The target is a protein adenylyltransferase, or possibly one domain of it, and the binder is a 125-residue nanobody.

Target sequence: MVKKELISRIVPYLERRGVKKISVFGAYARGEENPDSDMDILVEFSGRKSLLDLVKIERELSEFLGINVELLTEKAISPYLIDRIKKEAQLISV

Starting nanobody: QVQLVESGGGSVQAGGSLRLSCAASGNILSFKAMGWFRQGPGKEREGVASIKPRYLMIYYTDSVKGRFTISQDNAKNTIYLQMNSLKPEDTAMYFCAGREVNRGPDGRIVFTDYWGRGTQVTVSS

Predicted complex (target, then binder):
């Protein structure tokens, strides 16, 4: 499970940038992370975002956390992979 | 140090197809992300398509969805952009880009961006 300290940093940052739903998956969701683990975050935006916007948000959040963030949207993920991701995802904001 | 070299640009009539290639001098699986950007005459550069090579996650800007397909060939360290149903508004210089992530000596996350020189795509009506 993602630690509450990280949740309290992630959620305000992303909500200010138009995110309405936030889930974490991968090593951080399973509690198996190490210092070099990626943080995999699945987001749903309330509005339209350009590719440059997504890249900027991902970079800034990574720098803020000191963790490499992989920011993903459900629409960008293959339907083949989305079921696997949803099974392990931890919802941290609605 | 990493070089990205685009090829496959050219001129076609509206409705035509082109396939762009971007060959990397290193392993594309080392990139956090790779993608295609374009800049038309008098316009700002915009993202077209991107791929996260290790996740196979693909993003397209709305104006190209259903017409363009990004893909990767790990053995050739190359990404492609298959462009179908081309329109005059797709006319632009197309750039390949890649992003690496590393940790600096102080432990901070450091991103390095690589850009190709671009390949021209011209679509006539």
């Amino acid at each position: 499970m993602v630690k509450k300290e990280l949740i309290s940093r992630i959620v305000p940052y992303l909500e200010r940038r138009g995110v309405k739903k936030i889930s974490v998956f991968g090593a951080y969701a399973r509690g198996e992370e190490n210092p070099d683990s990626d943080m995999d975050i699945l987001v749903e935006f309330s509005g339209r975002k350009s590719l440059l916007d997504l890249v900027k948000i991902e970079r800034e959040l990574s720098e803020f956390l000191g963790i490499n963030v992989e920011l993903l949207t459900e629409k960008a993920i293959s339907p083949y992979l989305i079921d696997r991701i949803k099974k392990e995802a931890q919802l941290i904001s609605v | 140090q990493v070089q990205l070299v685009e090829s496959g640009g050219g001129s076609v009539q509206a409705g035509g197809s082109l396939r762009l290639s971007c060959a990397a001098s290193g392993n594309i699986l080392s990139f956090k992300a790779m993608g295609w950007f374009r800049q038309g005459p008098g316009k700002e550069r915009e993202g077209v398509a991107s791929i996260k090579p290790r996740y196979l996650m693909i993003y397209y800007t709305d104006s190209v969805k259903g017409r363009f397909t990004i893909s990767q060939d790990n053995a050739k360290n190359t990404i492609y952009l298959q462009m179908n149903s081309l329109k005059p508004e797709d006319t632009a210089m197309y750039f390949c880009a890649g992003r690496e992530v590393n940790r600096g000596p102080d432990g901070r996350i450091v991103f390095t961006d690589y850009w190709g020189r671009g390949t021209q795509v011209t679509v006539s009506s």

Residues are numbered sequentially along each chain, not by an antibody convention. All structures and binding outcomes here are computed, and none has been measured in an experiment.

The site spans a target helix bearing L51, E58, R59 and S62, a strand bearing E70 and L72, and neighboring residues including D36, G66 and A76. Each mutant edits the nanobody and is compared with the working design, the best so far, which is initially the starting sequence.

## Mutant 1: I58W

In the computational screen, I58W is predicted to leave binding essentially unchanged. Binder I58, in CDR2, forms a backbone-to-backbone hydrogen bond with target A76. Tryptophan retains this bond and also rests against target S78, but the extra contact brings no evident benefit. The edit is not kept.

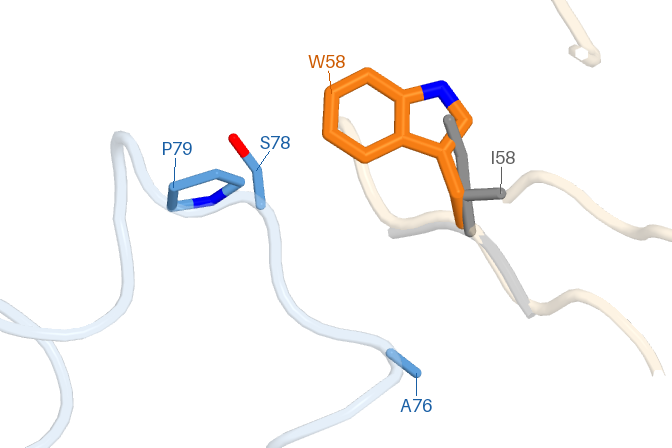
I58W near target A76, S78 and P79, with the old side chain gray, the new one orange and target residues blue. The close-ups each come from a single predicted structure, whose polar contacts are dashed; the discussion ignores those that don't recur across predictions.

## Mutant 2: K52N

The K52N variant is expected to bind far less tightly than the working design. Binder K52, in CDR2, forms salt bridges with target E58 and E70. The shorter, uncharged asparagine manages only a hydrogen bond to E70. Binder Y55 also loses target D40, and binder K32 no longer lies snugly against E70, although binder F111 gains target E63. This acidic patch appears to need a long, positive side chain, and the lysine stays.

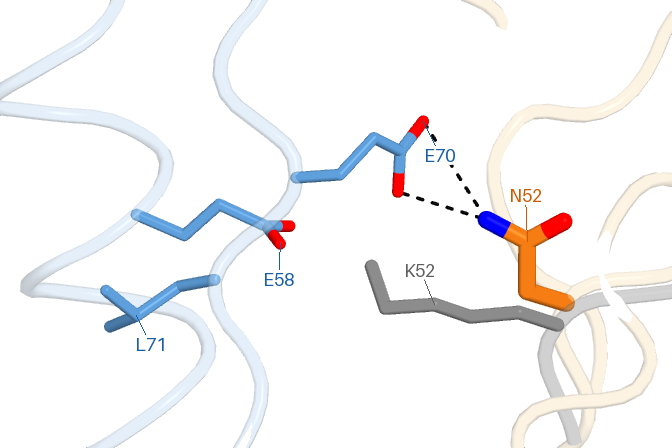
K52N with target E58, E70 and L71.

## Mutant 3: Y59E

The predicted effect of Y59E on binding is neutral. Binder Y59, in CDR2, lies against target L51 and L54 and hydrogen-bonds to the backbone of target K49. Glutamate touches only L51 and A76, and binder S50 loses contact with L51. The tyrosine's particular contacts thus seem dispensable, but with no gain the edit is dropped.

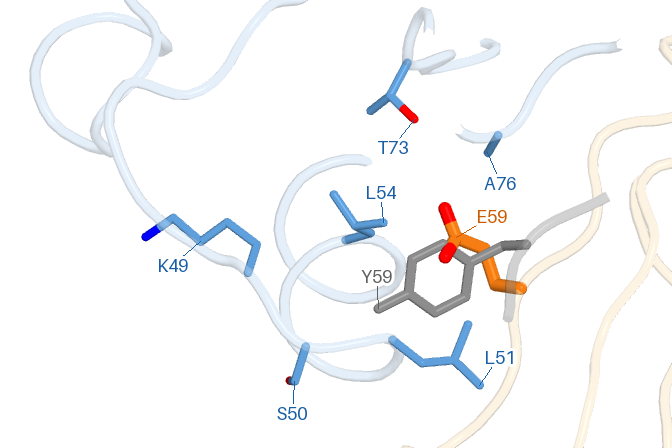
Y59E with target K49, L51, L54 and A76.

## Mutant 4: S50T

The modelled consequence of S50T is preserved binding. Binder S50, in CDR2, touches target L51, and threonine does the same. Its added methyl group seems to fit without helping, so serine remains.

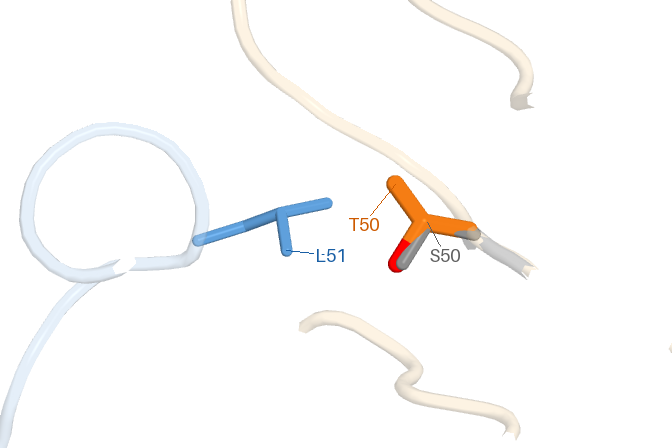
S50T beside target L51.

## Mutant 5: I109E

I109E is predicted to weaken binding sharply. Binder I109, in CDR3, nestles against target G66 and I67. Glutamate gives up these contacts for a hydrogen bond to target S62. Elsewhere, binder Y59 gains a hydrogen bond to target T73, but binder K32 and V101 lose their interactions with target N68, and binder Y55 loosens against target D40. A charged group is probably a poor substitute for nonpolar packing here, and the edit is discarded.

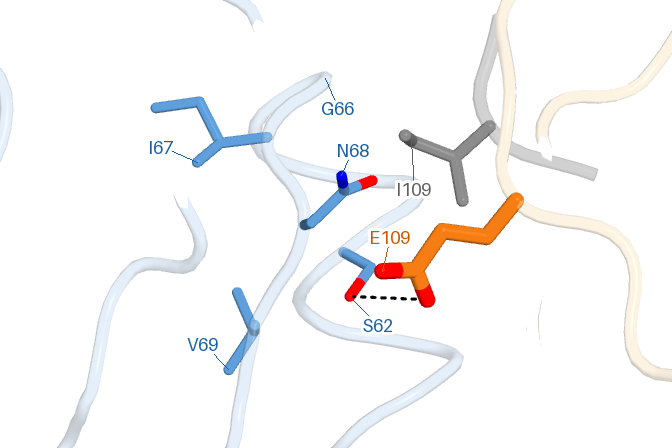
I109E with target S62, G66, I67 and N68.

## Mutant 6: F111I

The F111I variant is expected to bind less tightly than the working design. The ring of binder F111, in CDR3, covers target R59 and S62, whereas isoleucine reaches only R59. Binder D113 gains a salt bridge to R59 and binder R99 a hydrogen bond to the backbone of target V55, but binder K32 loses its salt bridge to target E70 and binder Y55 its packing with target D40. A broad, flat ring seems to suit this helix surface better, and phenylalanine is retained.

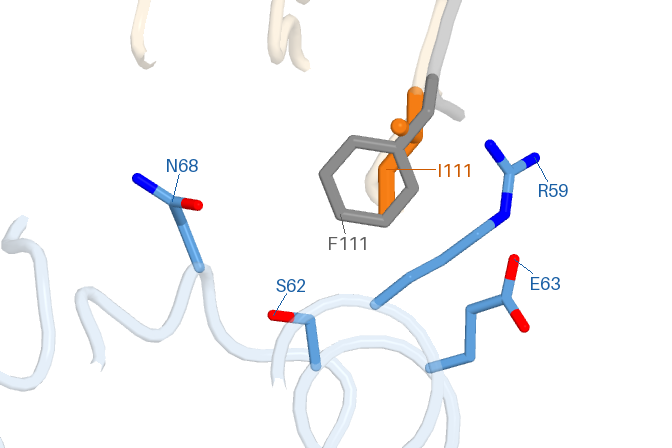
F111I with target R59, S62 and E63.

## Mutant 7: R103P

The computed effect of R103P is a reduction in binding. Binder R103, in CDR3, forms a salt bridge with target D36 and hydrogen-bonds to the backbones of target P35 and G66. Proline, with neither charge nor hydrogen-bond donors, makes no lasting contact. That loss probably outweighs a new contact between binder F111 and target E63, though proline may also constrain the loop. Arginine stays.

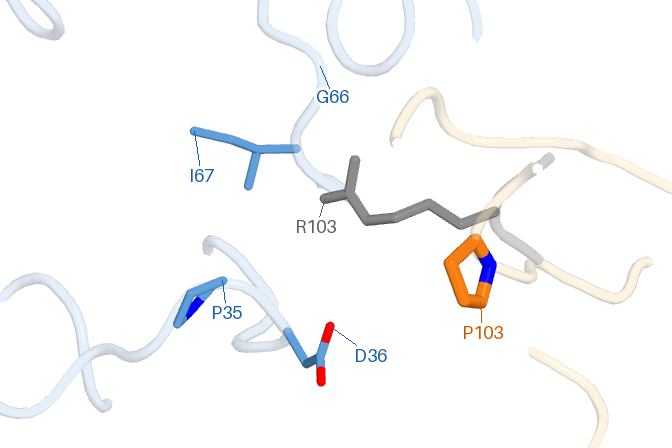
R103P with target P35, D36 and G66.

## Mutant 8: S50G

The predicted consequence of S50G is preserved binding. Without the serine side chain, binder position 50 only grazes target L51. Together with the threonine result, this suggests that the contact contributes little. The working design is unchanged.

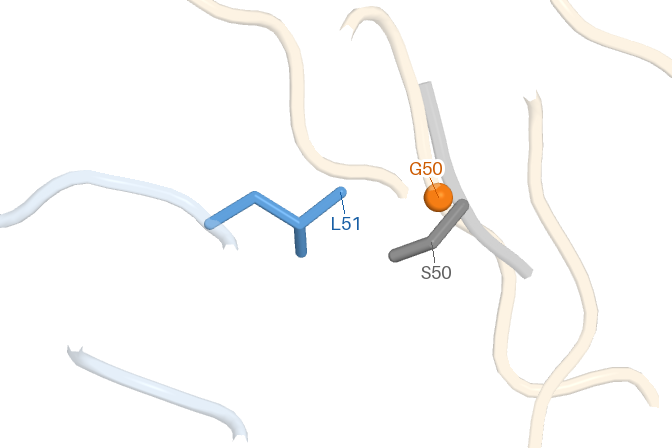
S50G beside target L51.

## Mutant 9: I58A

In the screen, I58A is predicted to strengthen binding. Like isoleucine and tryptophan, alanine keeps the backbone hydrogen bond to target A76, which needs no particular side chain. The contacts do not explain the gain. I58A enters the working design.

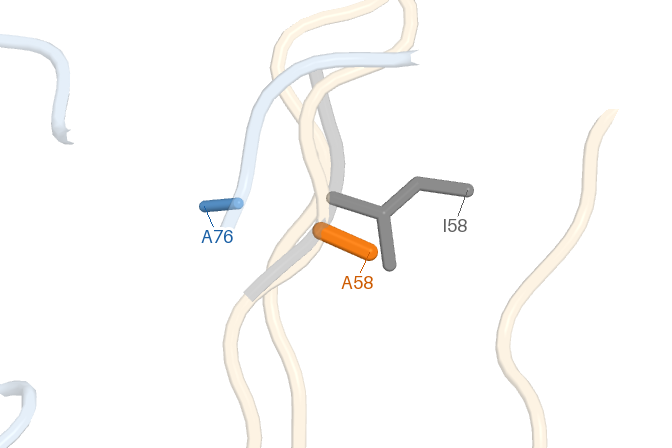
I58A beside target A76.

## Mutant 10: M57A

The M57A variant is predicted to bind more tightly than the working design. Binder M57, in CDR2, lies against target L72, A76 and I77, while alanine touches only A76 and I77. The smaller residue may let the loop settle more comfortably, though the contacts alone do not establish this. M57A is carried forward with I58A.

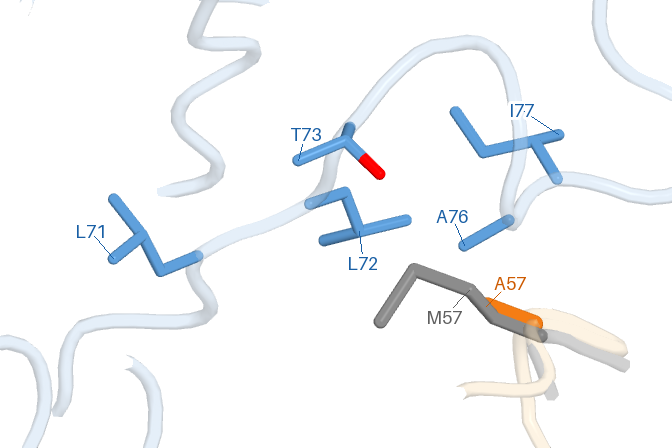
M57A with target L72, A76 and I77.

## Mutant 11: Y59W

The modelled effect of Y59W on binding is neutral. In the updated working design, binder Y59 contacts target L51, L54 and A76 and hydrogen-bonds to the backbone of target L71. Tryptophan keeps the nonpolar contacts and adds target L72, but loses the hydrogen bond. The larger ring offers no apparent advantage and is not adopted.

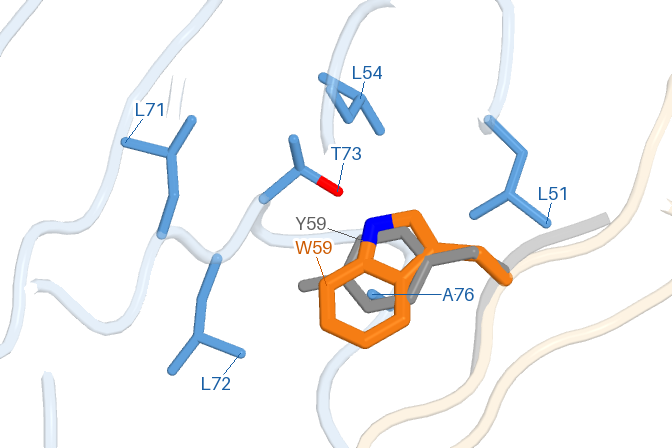
Y59W with target L51, L54, L71, L72 and A76.

## Mutant 12: R99E

The predicted consequence of R99E is strengthened binding. Binder R99, in CDR3, places its positive charge near target R59. Glutamate instead lies against R59 and forms a salt bridge with it. Binder D113 also pairs with R59, and binder A57 now reaches target L72. Turning repulsion into attraction plausibly explains the gain, even though the glutamate sits near the like charge of target E58. R99E joins the working design.

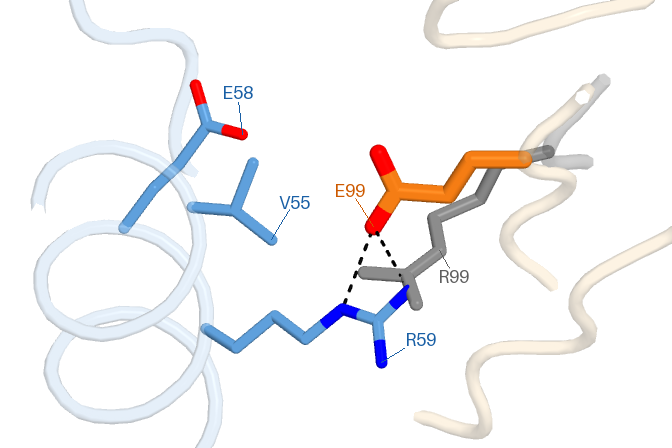
R99E with target V55, E58 and R59.

## Mutant 13: L56H

L56H is predicted to make little difference to binding. Binder L56, in CDR2, only brushes target A76, I77 and S78, and histidine brushes A76 and S78. So peripheral a side chain probably has little influence, and leucine remains.

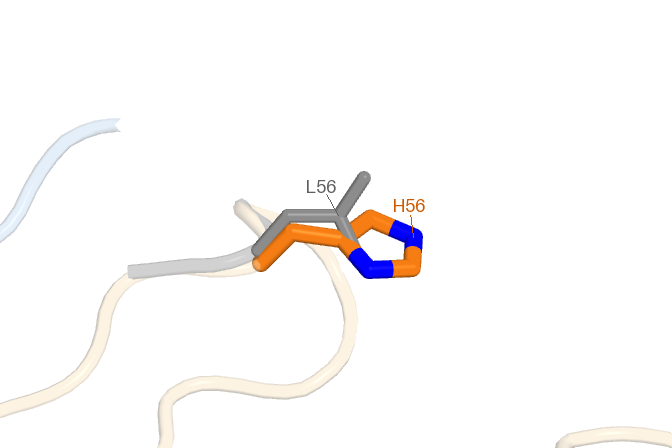
L56H, with no target residue close enough to be drawn.

## Mutant 14: Y59T

The Y59T variant is expected to bind about as well as the working design. Threonine keeps the contact with target L51 but gives up L54, A76 and the hydrogen bond to L71, while binder A57 loses target L72. Glutamate, tryptophan and threonine all touch L51 and are all tolerated, suggesting that an aromatic ring is optional here. The edit is not kept.

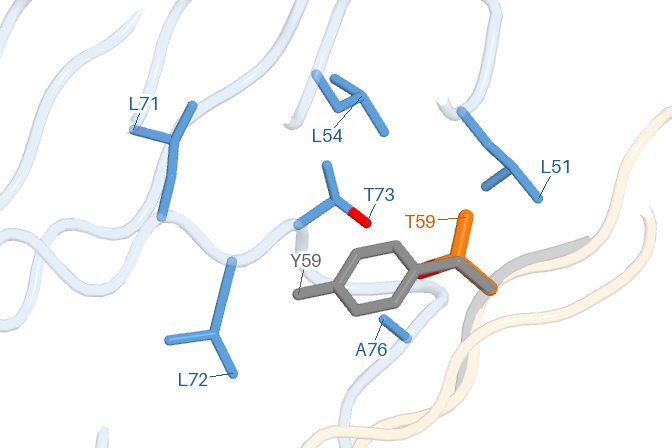
Y59T with target L51, L54, L71 and A76.

## Mutant 15: L56G

The computed effect of L56G on binding is neutral. Glycine retains only a faint contact with target A76, and binder F111 picks up target E63. As with histidine, the side chain at this edge of the interface seems to matter little. The working design stands.

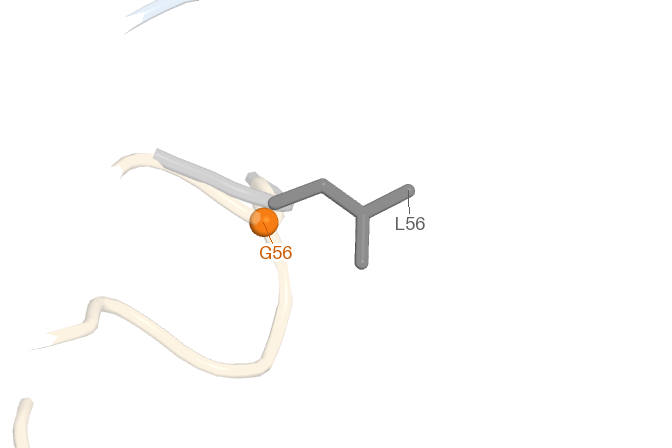
L56G, with no target residue near enough to appear.

## Mutant 16: S50R

The modelled consequence of S50R is preserved binding. Binder S50 by now scarcely meets target L51, whereas arginine reaches target V55 and forms a salt bridge with target E58. The new bridge may add little because binder K32 and K52 already pair with E58. The edit is not adopted.

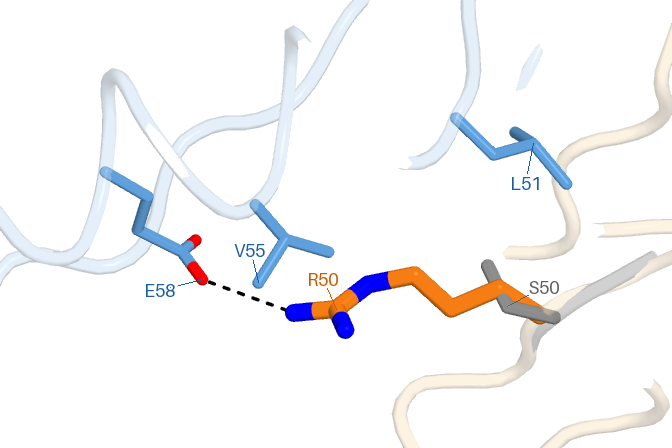
S50R with target L51, V55 and E58.

## What the target wants

The best design carries M57A/I58A/R99E. It is predicted to bind far better than the starting nanobody, and its interface is modelled with confidence.

Final nanobody: QVQLVESGGGSVQAGGSLRLSCAASGNILSFKAMGWFRQGPGKEREGVASIKPRYLAAYYTDSVKGRFTISQDNAKNTIYLQMNSLKPEDTAMYFCAGEEVNRGPDGRIVFTDYWGRGTQVTVSS

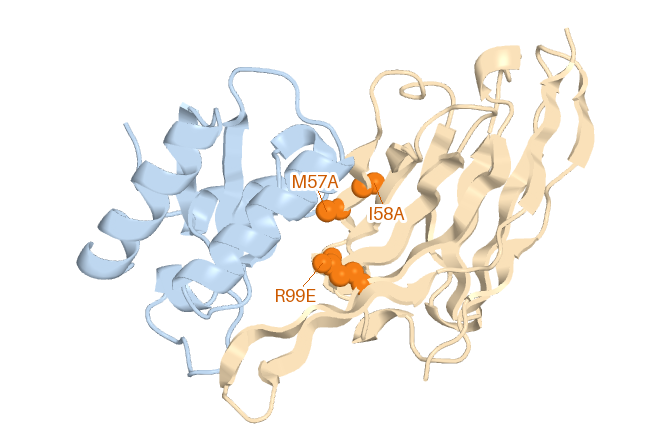
The final complex, with the target pale blue, the binder pale orange and the side chains that differ from the start as orange spheres.

The predictions favor charges matched to each part of the site: lysine at binder position 52 for target E58 and E70, arginine at 103 for target D36 and the nearby backbone, and glutamate at 99 for target R59. They also favor nonpolar isoleucine at binder position 109, against target G66 and I67, and an aromatic ring at 111, over target R59 and S62. Binder K32 and Y55 contact the acidic patch too, but their importance is not tested by any edit.

Near target A76, the predictions favor small alanines at binder positions 57 and 58, with the backbone hydrogen bond from 58 intact. Binder positions 50, 56 and 59 tolerate every substitution tried, and added contacts there bring no predicted gain. The changes to avoid are removing the positive side chain at 52 or 103, placing an acid at 109, losing the ring at 111, and leaving a positive charge at 99 facing target R59.